# Nanobody designs against a DUF1440 domain-containing protein

The target is a DUF1440 domain-containing protein from Thermoleophilia.

Target sequence: MKALTNGALAGLIGTAAMTAAQAAEMRVTGRPPSTVPGQVASKLLGLKPGDDEALSRISLGMHWTHGMTQGAVRALVGRSGLRGAAAAAAHFALMWSSDVMLYKALGISPWPWHWSVEELAPDIGHKGLYAVVTSAAYDRLS

Starting nanobody, numbered sequentially along the chain: QVQLVESGGGLVQAEGSLRLSCLVSGDIYYGSELGWYRQAPGKQREFVARIVAGVPPKYADSVRGRFTISKDNSKKTLYLQMGSLQPEDTAVYYCRLRGQVSYWGQGTQVTVSS

Modelled complex:
Amino acid sequence: MKALTNGALAGLIGTAAMTAAQAAEMRVTGRPPSTVPGQVASKLLGLKPGDDEALSRISLGMHWTHGMTQGAVRALVGRSGLRGAAAAAAHFALMWSSDVMLYKALGISPWPWHWSVEELAPDIGHKGLYAVVTSAAYDRLS
Amino acid sequence: QVQLVESGGGLVQAEGSLRLSCLVSGDIYYGSELGWYRQAPGKQREFVARIVAGVPPKYADSVRGRFTISKDNSKKTLYLQMGSLQPEDTAVYYCRLRGQVSYWGQGTQVTVSS
Repeated sequence: MKALTNGALAGLIGTAAMTAAQAAEMRVTGRPPSTVPGQVASKLLGLKPGDDEALSRISLGMHWTHGMTQGAVRALVGRSGLRGAAAAAAHFALMWSSDVMLYKALGISPWPWHWSVEELAPDIGHKGLYAVVTSAAYDRLS
Repeated sequence: QVQLVESGGGLVQAEGSLRLSCLVSGDIYYGSELGWYRQAPGKQREFVARIVAGVPPKYADSVRGRFTISKDNSKKTLYLQMGSLQPEDTAVYYCRLRGQVSYWGQGTQVTVSS
């Protein structure tokens, strides 16, 4: 229980870092915020948002919920004895692969070998930053 | 799983108007960034306008004030109202849906004669 609580807290910290990086990237690129988290949540929960504002709110909630959940997953990675960079790498691989499998299964995207570099690189970069910060935070809380 | 079908293109006189439509079929209409791009002969595809929830619509400088992007969520249809058309607006116009990846329509030709 304490490990999962520390994991969720670490995930919040990692999510905050990723959100800040996304905001900085969007300021430079002019890209609007992603609503992929809301699409995922809607398909998993059978929600039918009636307008874009509803989906945007679902996306915000899912963004943070996913980050907390993946923080708990990082805590479970720690049960194998992994720490530091090895744990961060293992967690990233597990998180990223499960996300892309879910996107494909839900019909949100094709497999990542069909993605362009402009689609793939930010996904890996932001989720990579999340994994590094979450793992560092978890190691310090534990 | 997503298809985009543009319509409404055609031949129009300079200073005229056209409205393009893009019907989106598939499961990921809501929450996606929707946009219009165009490609004139011999040129690269260029941004025209985009709409997404939570931000104001964005327009290329060359069309600002003349074009209006909108959508009707009940019809899952994206629109581009084009006014004060000039021969330089002649291009194939493409609808784009951007989620995790981008999906493109086949395009509709707009030709503006002088």

All structures and outcomes here are predictions from a structural model, not measurements.

## Tyr30 to Trp

Swapping Tyr30 for Trp in CDR1 leaves predicted binding essentially unchanged. The tyrosine grazes target Gln39, Leu55 and the Pro49 to Asp52 stretch, while the tryptophan only brushes Asp52. Neither ring packs firmly, and the parent sequence stays.

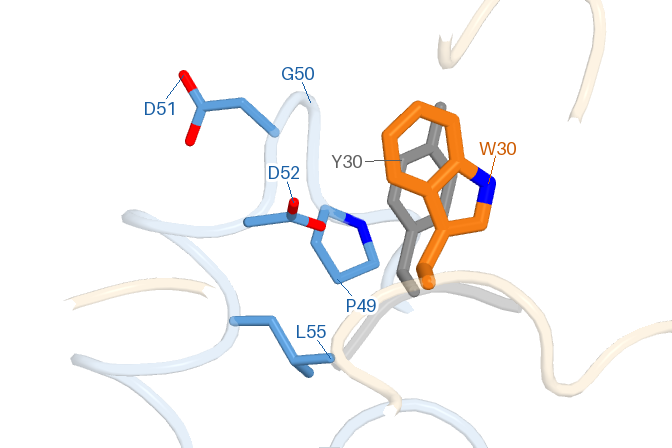
Tyr30 to Trp near target Pro49, Gly50, Asp51, Asp52 and Leu55, with the old side chain gray, the new one orange and the target blue. These views use one predicted model apiece and draw its polar contacts as dashes; the text counts only contacts that most of the models share.

## Asp27 to Asn and Glu33 to Arg

With Asp27 swapped for Asn and Glu33 for Arg, both in CDR1, the design is far less likely to bind, by the model. Originally, Asp27 forms a salt bridge with target Lys43, and Glu33 rests against target Pro32. The variant cannot be placed reliably. Losing the charge pair or introducing a bulky cation could each be responsible. Both swaps are dropped.

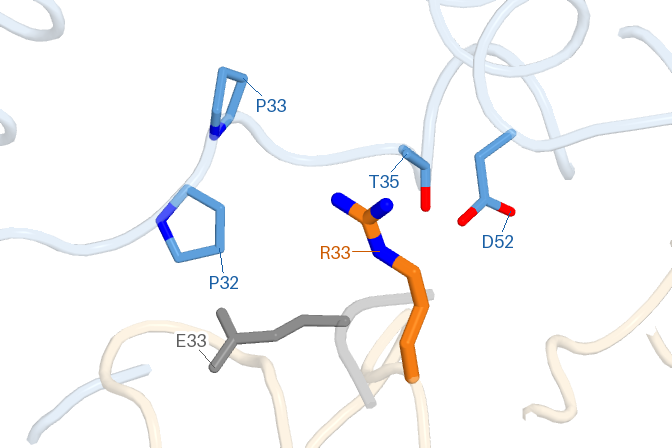
Glu33 to Arg, with target Pro32, Pro33, Thr35 and Asp52.

## Tyr30 to Lys and Ser32 to Arg

Changing Tyr30 to Lys and Ser32 to Arg brings a large predicted loss. In the parent sequence, Ser32 hydrogen-bonds to target Gln39 and Tyr30 makes only glancing contacts. No dependable binding geometry emerges for the variant. Long, charged side chains may fit this part of CDR1 poorly, though neither swap can be blamed individually. Neither is kept.

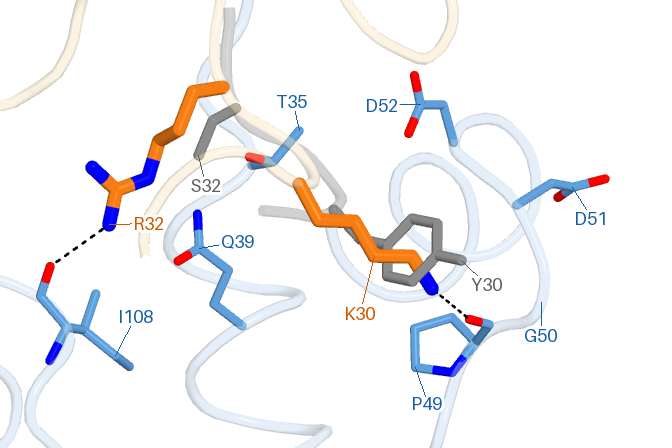
Tyr30 to Lys and Ser32 to Arg, with target Thr35, Gln39 and Pro49 to Asp52.

## Arg50 to Leu and Tyr103 to Val

The modelled interaction gets weaker when the binder's Arg50 becomes Leu and its Tyr103 becomes Val. Arg50, in CDR2, skims target Gly30 and Pro32, while Tyr103, in CDR3, skims target Ile108, Ser109 and Pro110. Neither replacement keeps a consistent contact, perhaps because the shorter side chains cannot reach. The parent sequence is retained.

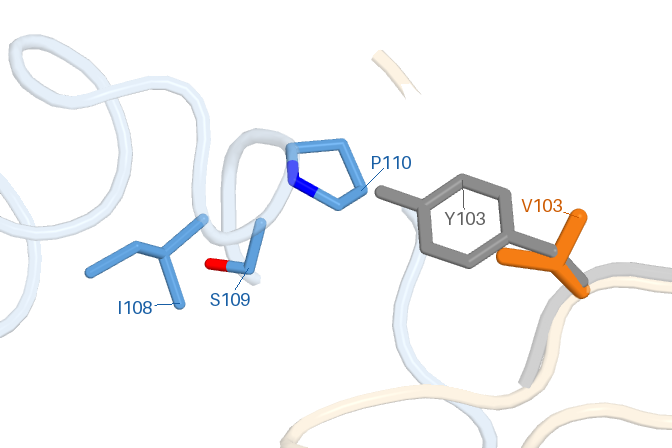
Binder Tyr103 to Val, with target Ile108, Ser109 and Pro110.

## Tyr30 to His

His in place of Tyr30 makes no appreciable difference to predicted binding. The smaller ring lightly touches target Gln39 and Leu55, and binder Ser32 loses its hydrogen bond to Gln39. That bond therefore seems dispensable. The swap is not adopted.

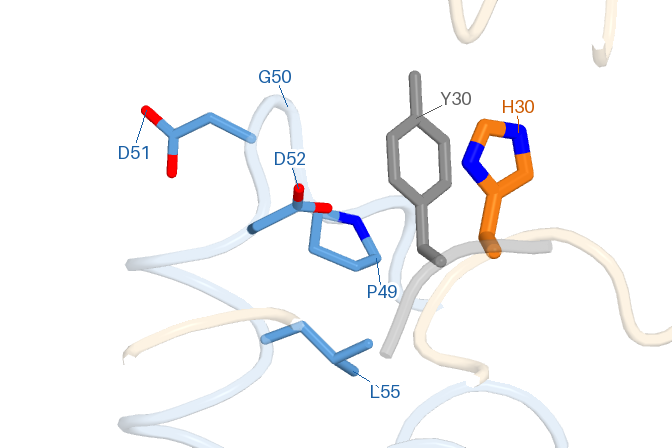
Tyr30 to His, with target Pro49 to Asp52 and Leu55.

## Gly31 to Arg

A design with Gly31 swapped for Arg is expected to be a much weaker binder. This CDR1 glycine forms a backbone hydrogen bond to target Thr35, and with arginine the model finds no convincing arrangement of the complex. The backbone probably lies too close to the target to accommodate a large side chain. Gly31 stays.

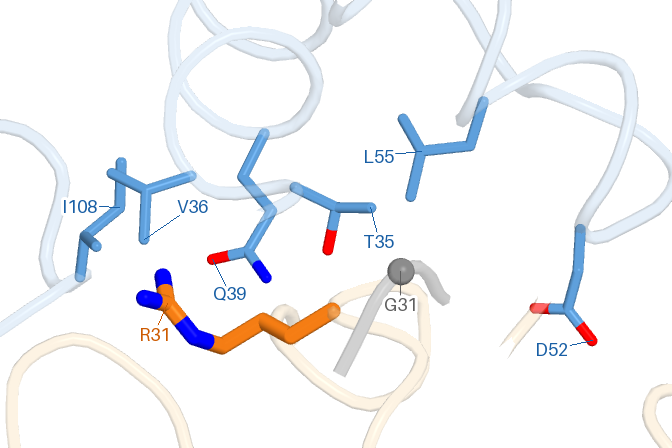
Gly31 to Arg, laid onto the parent sequence's pose, with target Thr35, Val36, Gln39, Asp52, Leu55 and Ile108.

## Ser32 to Ile and Val52 to Phe

Swapping Ser32 for Ile and Val52 for Phe leaves the modelled interaction about level. Ile32 cannot make the serine's hydrogen bond to target Gln39 and only grazes it and Thr35. In CDR2, Phe52 extends the valine's packing from target Pro32 to Pro33, and binder Tyr30 now lies against target Asp52. Gains and losses may cancel. The parent sequence is unchanged.

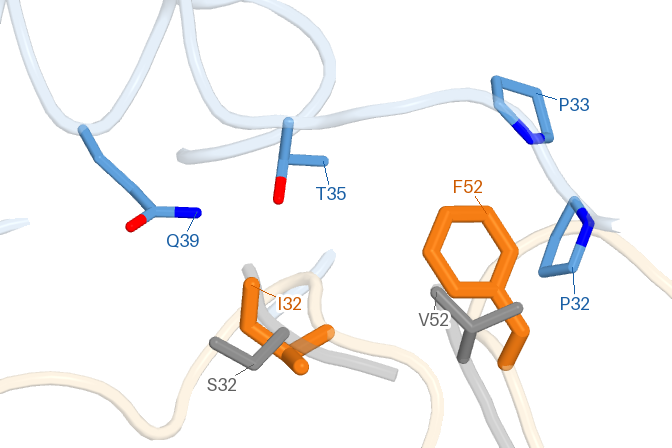
Val52 to Phe and Ser32 to Ile, with target Pro32, Pro33, Thr35 and Gln39.

## Gly99 to Leu

Replacing Gly99 with Leu in CDR3 yields a predicted gain. Glycine scarcely reaches target Val36, whereas leucine nestles against Thr35, Val36, Gln39 and Ile108, probably filling a vacant, partly nonpolar space. Target Gln39 also trades its hydrogen bond with binder Ser32 for one with the backbone of Tyr30. This design becomes the parent sequence.

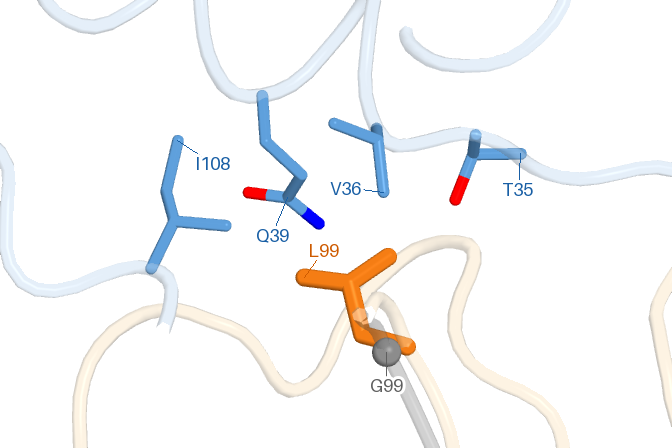
Gly99 to Leu, with target Thr35, Val36, Gln39 and Ile108.

## Gly31 to Asp

With Asp replacing Gly31, the design is less likely to bind, by the model. The glycine backbone now hydrogen-bonds to target Thr35 and Asp52. Aspartate keeps only the Thr35 bond and, while packing against Leu55, puts its negative charge near Asp52. Binder Ile28 and Tyr30 lose some packing, although Ser32 and Arg50 gain contacts. Since arginine also carries a predicted penalty, limited room probably matters alongside charge. Glycine is retained.

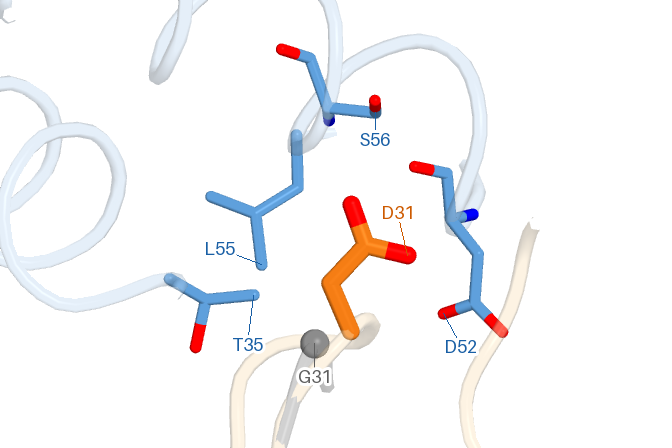
Gly31 to Asp, with target Thr35, Asp52, Leu55 and Ser56.

## Arg98 to Phe

Predicted binding holds steady when Arg98 in CDR3 becomes Phe. The arginine lies against target Arg31 despite their like charges, while phenylalanine merely brushes target Glu119. Relief from repulsion may be offset by lost packing. Arg98 stays.

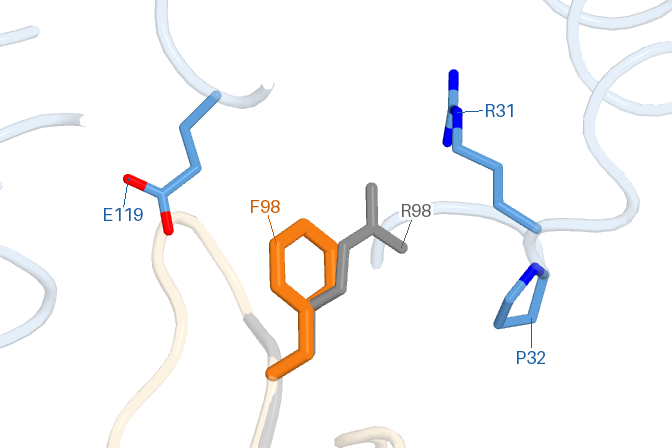
Arg98 to Phe, with target Arg31, Pro32 and Glu119.

## Tyr103 to Arg

Swapping the binder's Tyr103 for Arg produces no clear predicted gain or loss. In the current parent sequence, the tyrosine hydrogen-bonds to the backbone of target Ile108. Arginine, also a long hydrogen-bond donor, preserves that link, although binder Leu99 slips off target Thr35. Tyrosine is kept.

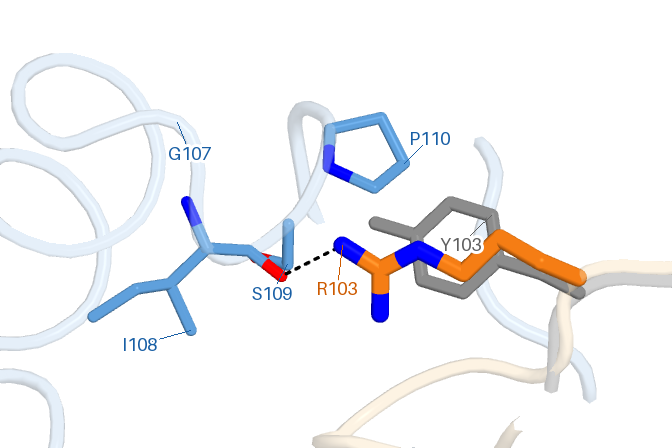
Binder Tyr103 to Arg, with target Gly107, Ile108, Ser109 and Pro110.

## Tyr103 to Asp

The modelled interaction gets much weaker with Asp in place of binder Tyr103. The bond to target Ile108 disappears, and aspartate finds no lasting partner. Binder Ile28, Arg98 and Leu99 lose packing contacts. A new salt bridge from Arg98 to target Glu119 and packing of binder Val55 against target Pro33 do not compensate. The tyrosine and arginine results suggest this position needs reach and a hydrogen-bond donor, both of which aspartate lacks. The swap is dropped.

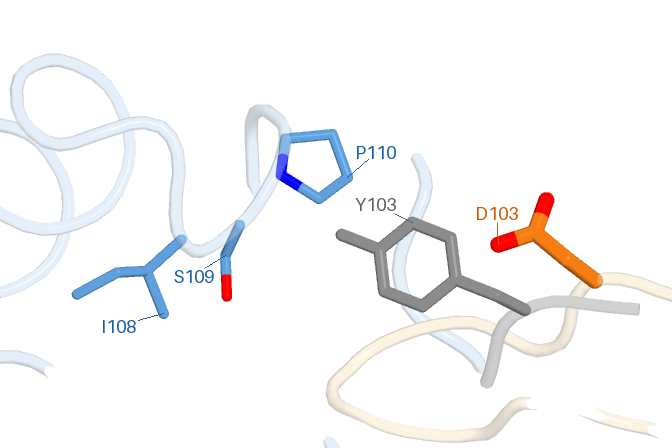
Binder Tyr103 to Asp, with target Ile108, Ser109 and Pro110.

## Ser32 to Leu

Ser32 to Leu gives a predicted loss. The serine lightly touches target Thr35 and Gln39, and leucine grazes only Gln39. Binder Asp27 and Tyr29 gain backbone hydrogen bonds to target Lys43 and Gln39, respectively, but Ile28 comes off Gln39 and Leu99 off Thr35. The added bulk may shift CDR1, though the contacts do not fully explain the outcome. Serine stays.

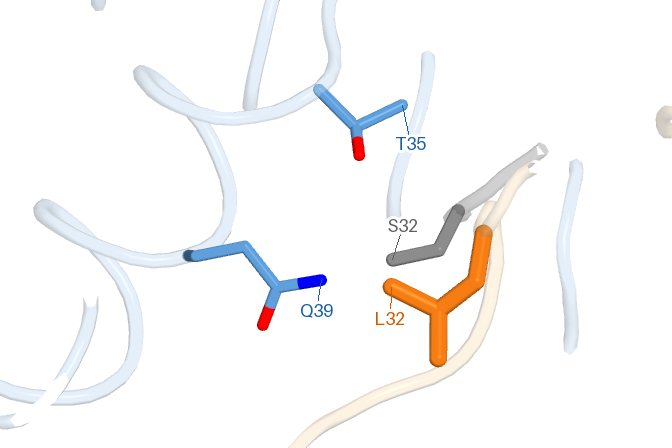
Ser32 to Leu, with target Thr35 and Gln39.

## Ile28 to Leu and Tyr30 to Trp

Swapping Ile28 for Leu and Tyr30 for Trp, both in CDR1, gives a design expected to be a stronger binder. Leu28 packs against target Gln39, as isoleucine does. Trp30 keeps the backbone bond to Gln39, hydrogen-bonds to the target backbone at Pro49 instead of Gly50, and extends its packing from Gly50 and Asp51 to Asp52 and Leu55. Binder Leu99 loses its packing on Thr35 and Ile108.

The broader ring plausibly helps, but Trp30 alone is neutral in the starting nanobody, so any benefit may depend on Leu28 or Leu99. Both swaps enter the parent sequence.

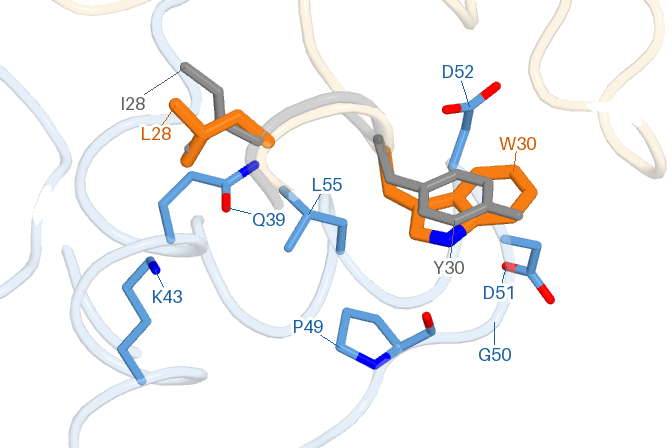
Tyr30 to Trp and Ile28 to Leu, with target Gln39, Lys43, Pro49 to Asp52 and Leu55.

## Glu33 to Asp and Val52 to Phe

When Glu33 becomes Asp and Val52 becomes Phe, the modelled interaction gets stronger. Asp33 retains the negative charge and the contact with target Pro32. Phe52 covers target Pro32, Pro33 and Thr35, where valine reaches only Pro32. Aromatic rings stack well against prolines, but Phe52 paired with Ile32 gives no predicted gain, and neither swap is tested alone. Both are kept.

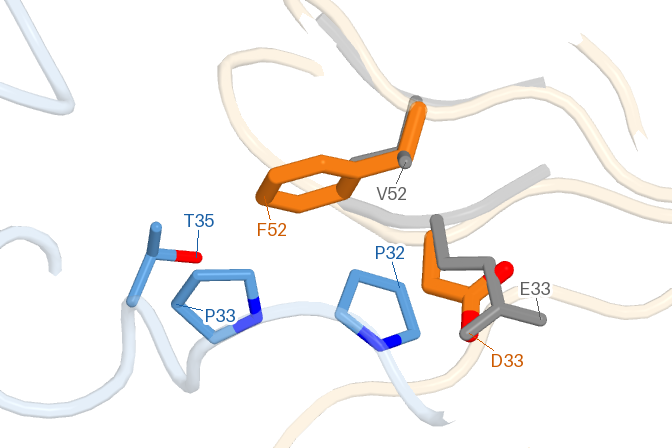
Val52 to Phe and Glu33 to Asp, with target Pro32, Pro33 and Thr35.

## Final design and target preferences

The best design carries Leu28, Trp30, Asp33, Phe52 and Leu99. It is predicted to bind far more strongly than the starting nanobody, with a confidently modelled interface.

Final sequence: QVQLVESGGGLVQAEGSLRLSCLVSGDLYWGSDLGWYRQAPGKQREFVARIFAGVPPKYADSVRGRFTISKDNSKKTLYLQMGSLQPEDTAVYYCRLRLQVSYWGQGTQVTVSS

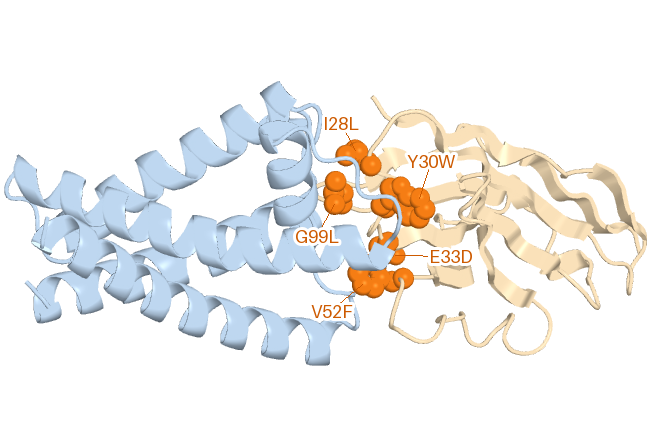
The final complex, with the target pale blue, the binder pale orange and the side chains that differ from the start as orange spheres.

The predictions favor a hydrophobic side chain at binder position 99, against target Val36 and Gln39. As parts of paired swaps, they favor Leu28 on Gln39 with Trp30 along Pro49 to Asp52, and Phe52 over the target's prolines with Asp33 beside Pro32. Position 31 fares best as glycine, bonding through its backbone to Thr35 and Asp52, and position 103 suits a long donor that reaches the Ile108 backbone.

Salt bridges from binder Asp27 to target Lys43 and from framework Lys71 to target Asp52 persist. So do the contacts of binder Gln100, Val101 and Ser102 around target Trp115 and Glu119. None of these is tested individually.

The model disfavors Arg or Asp at binder position 31, Leu at 32 and Asp at 103, along with the pairs Asn27 with Arg33, Lys30 with Arg32, and Leu50 with Val103.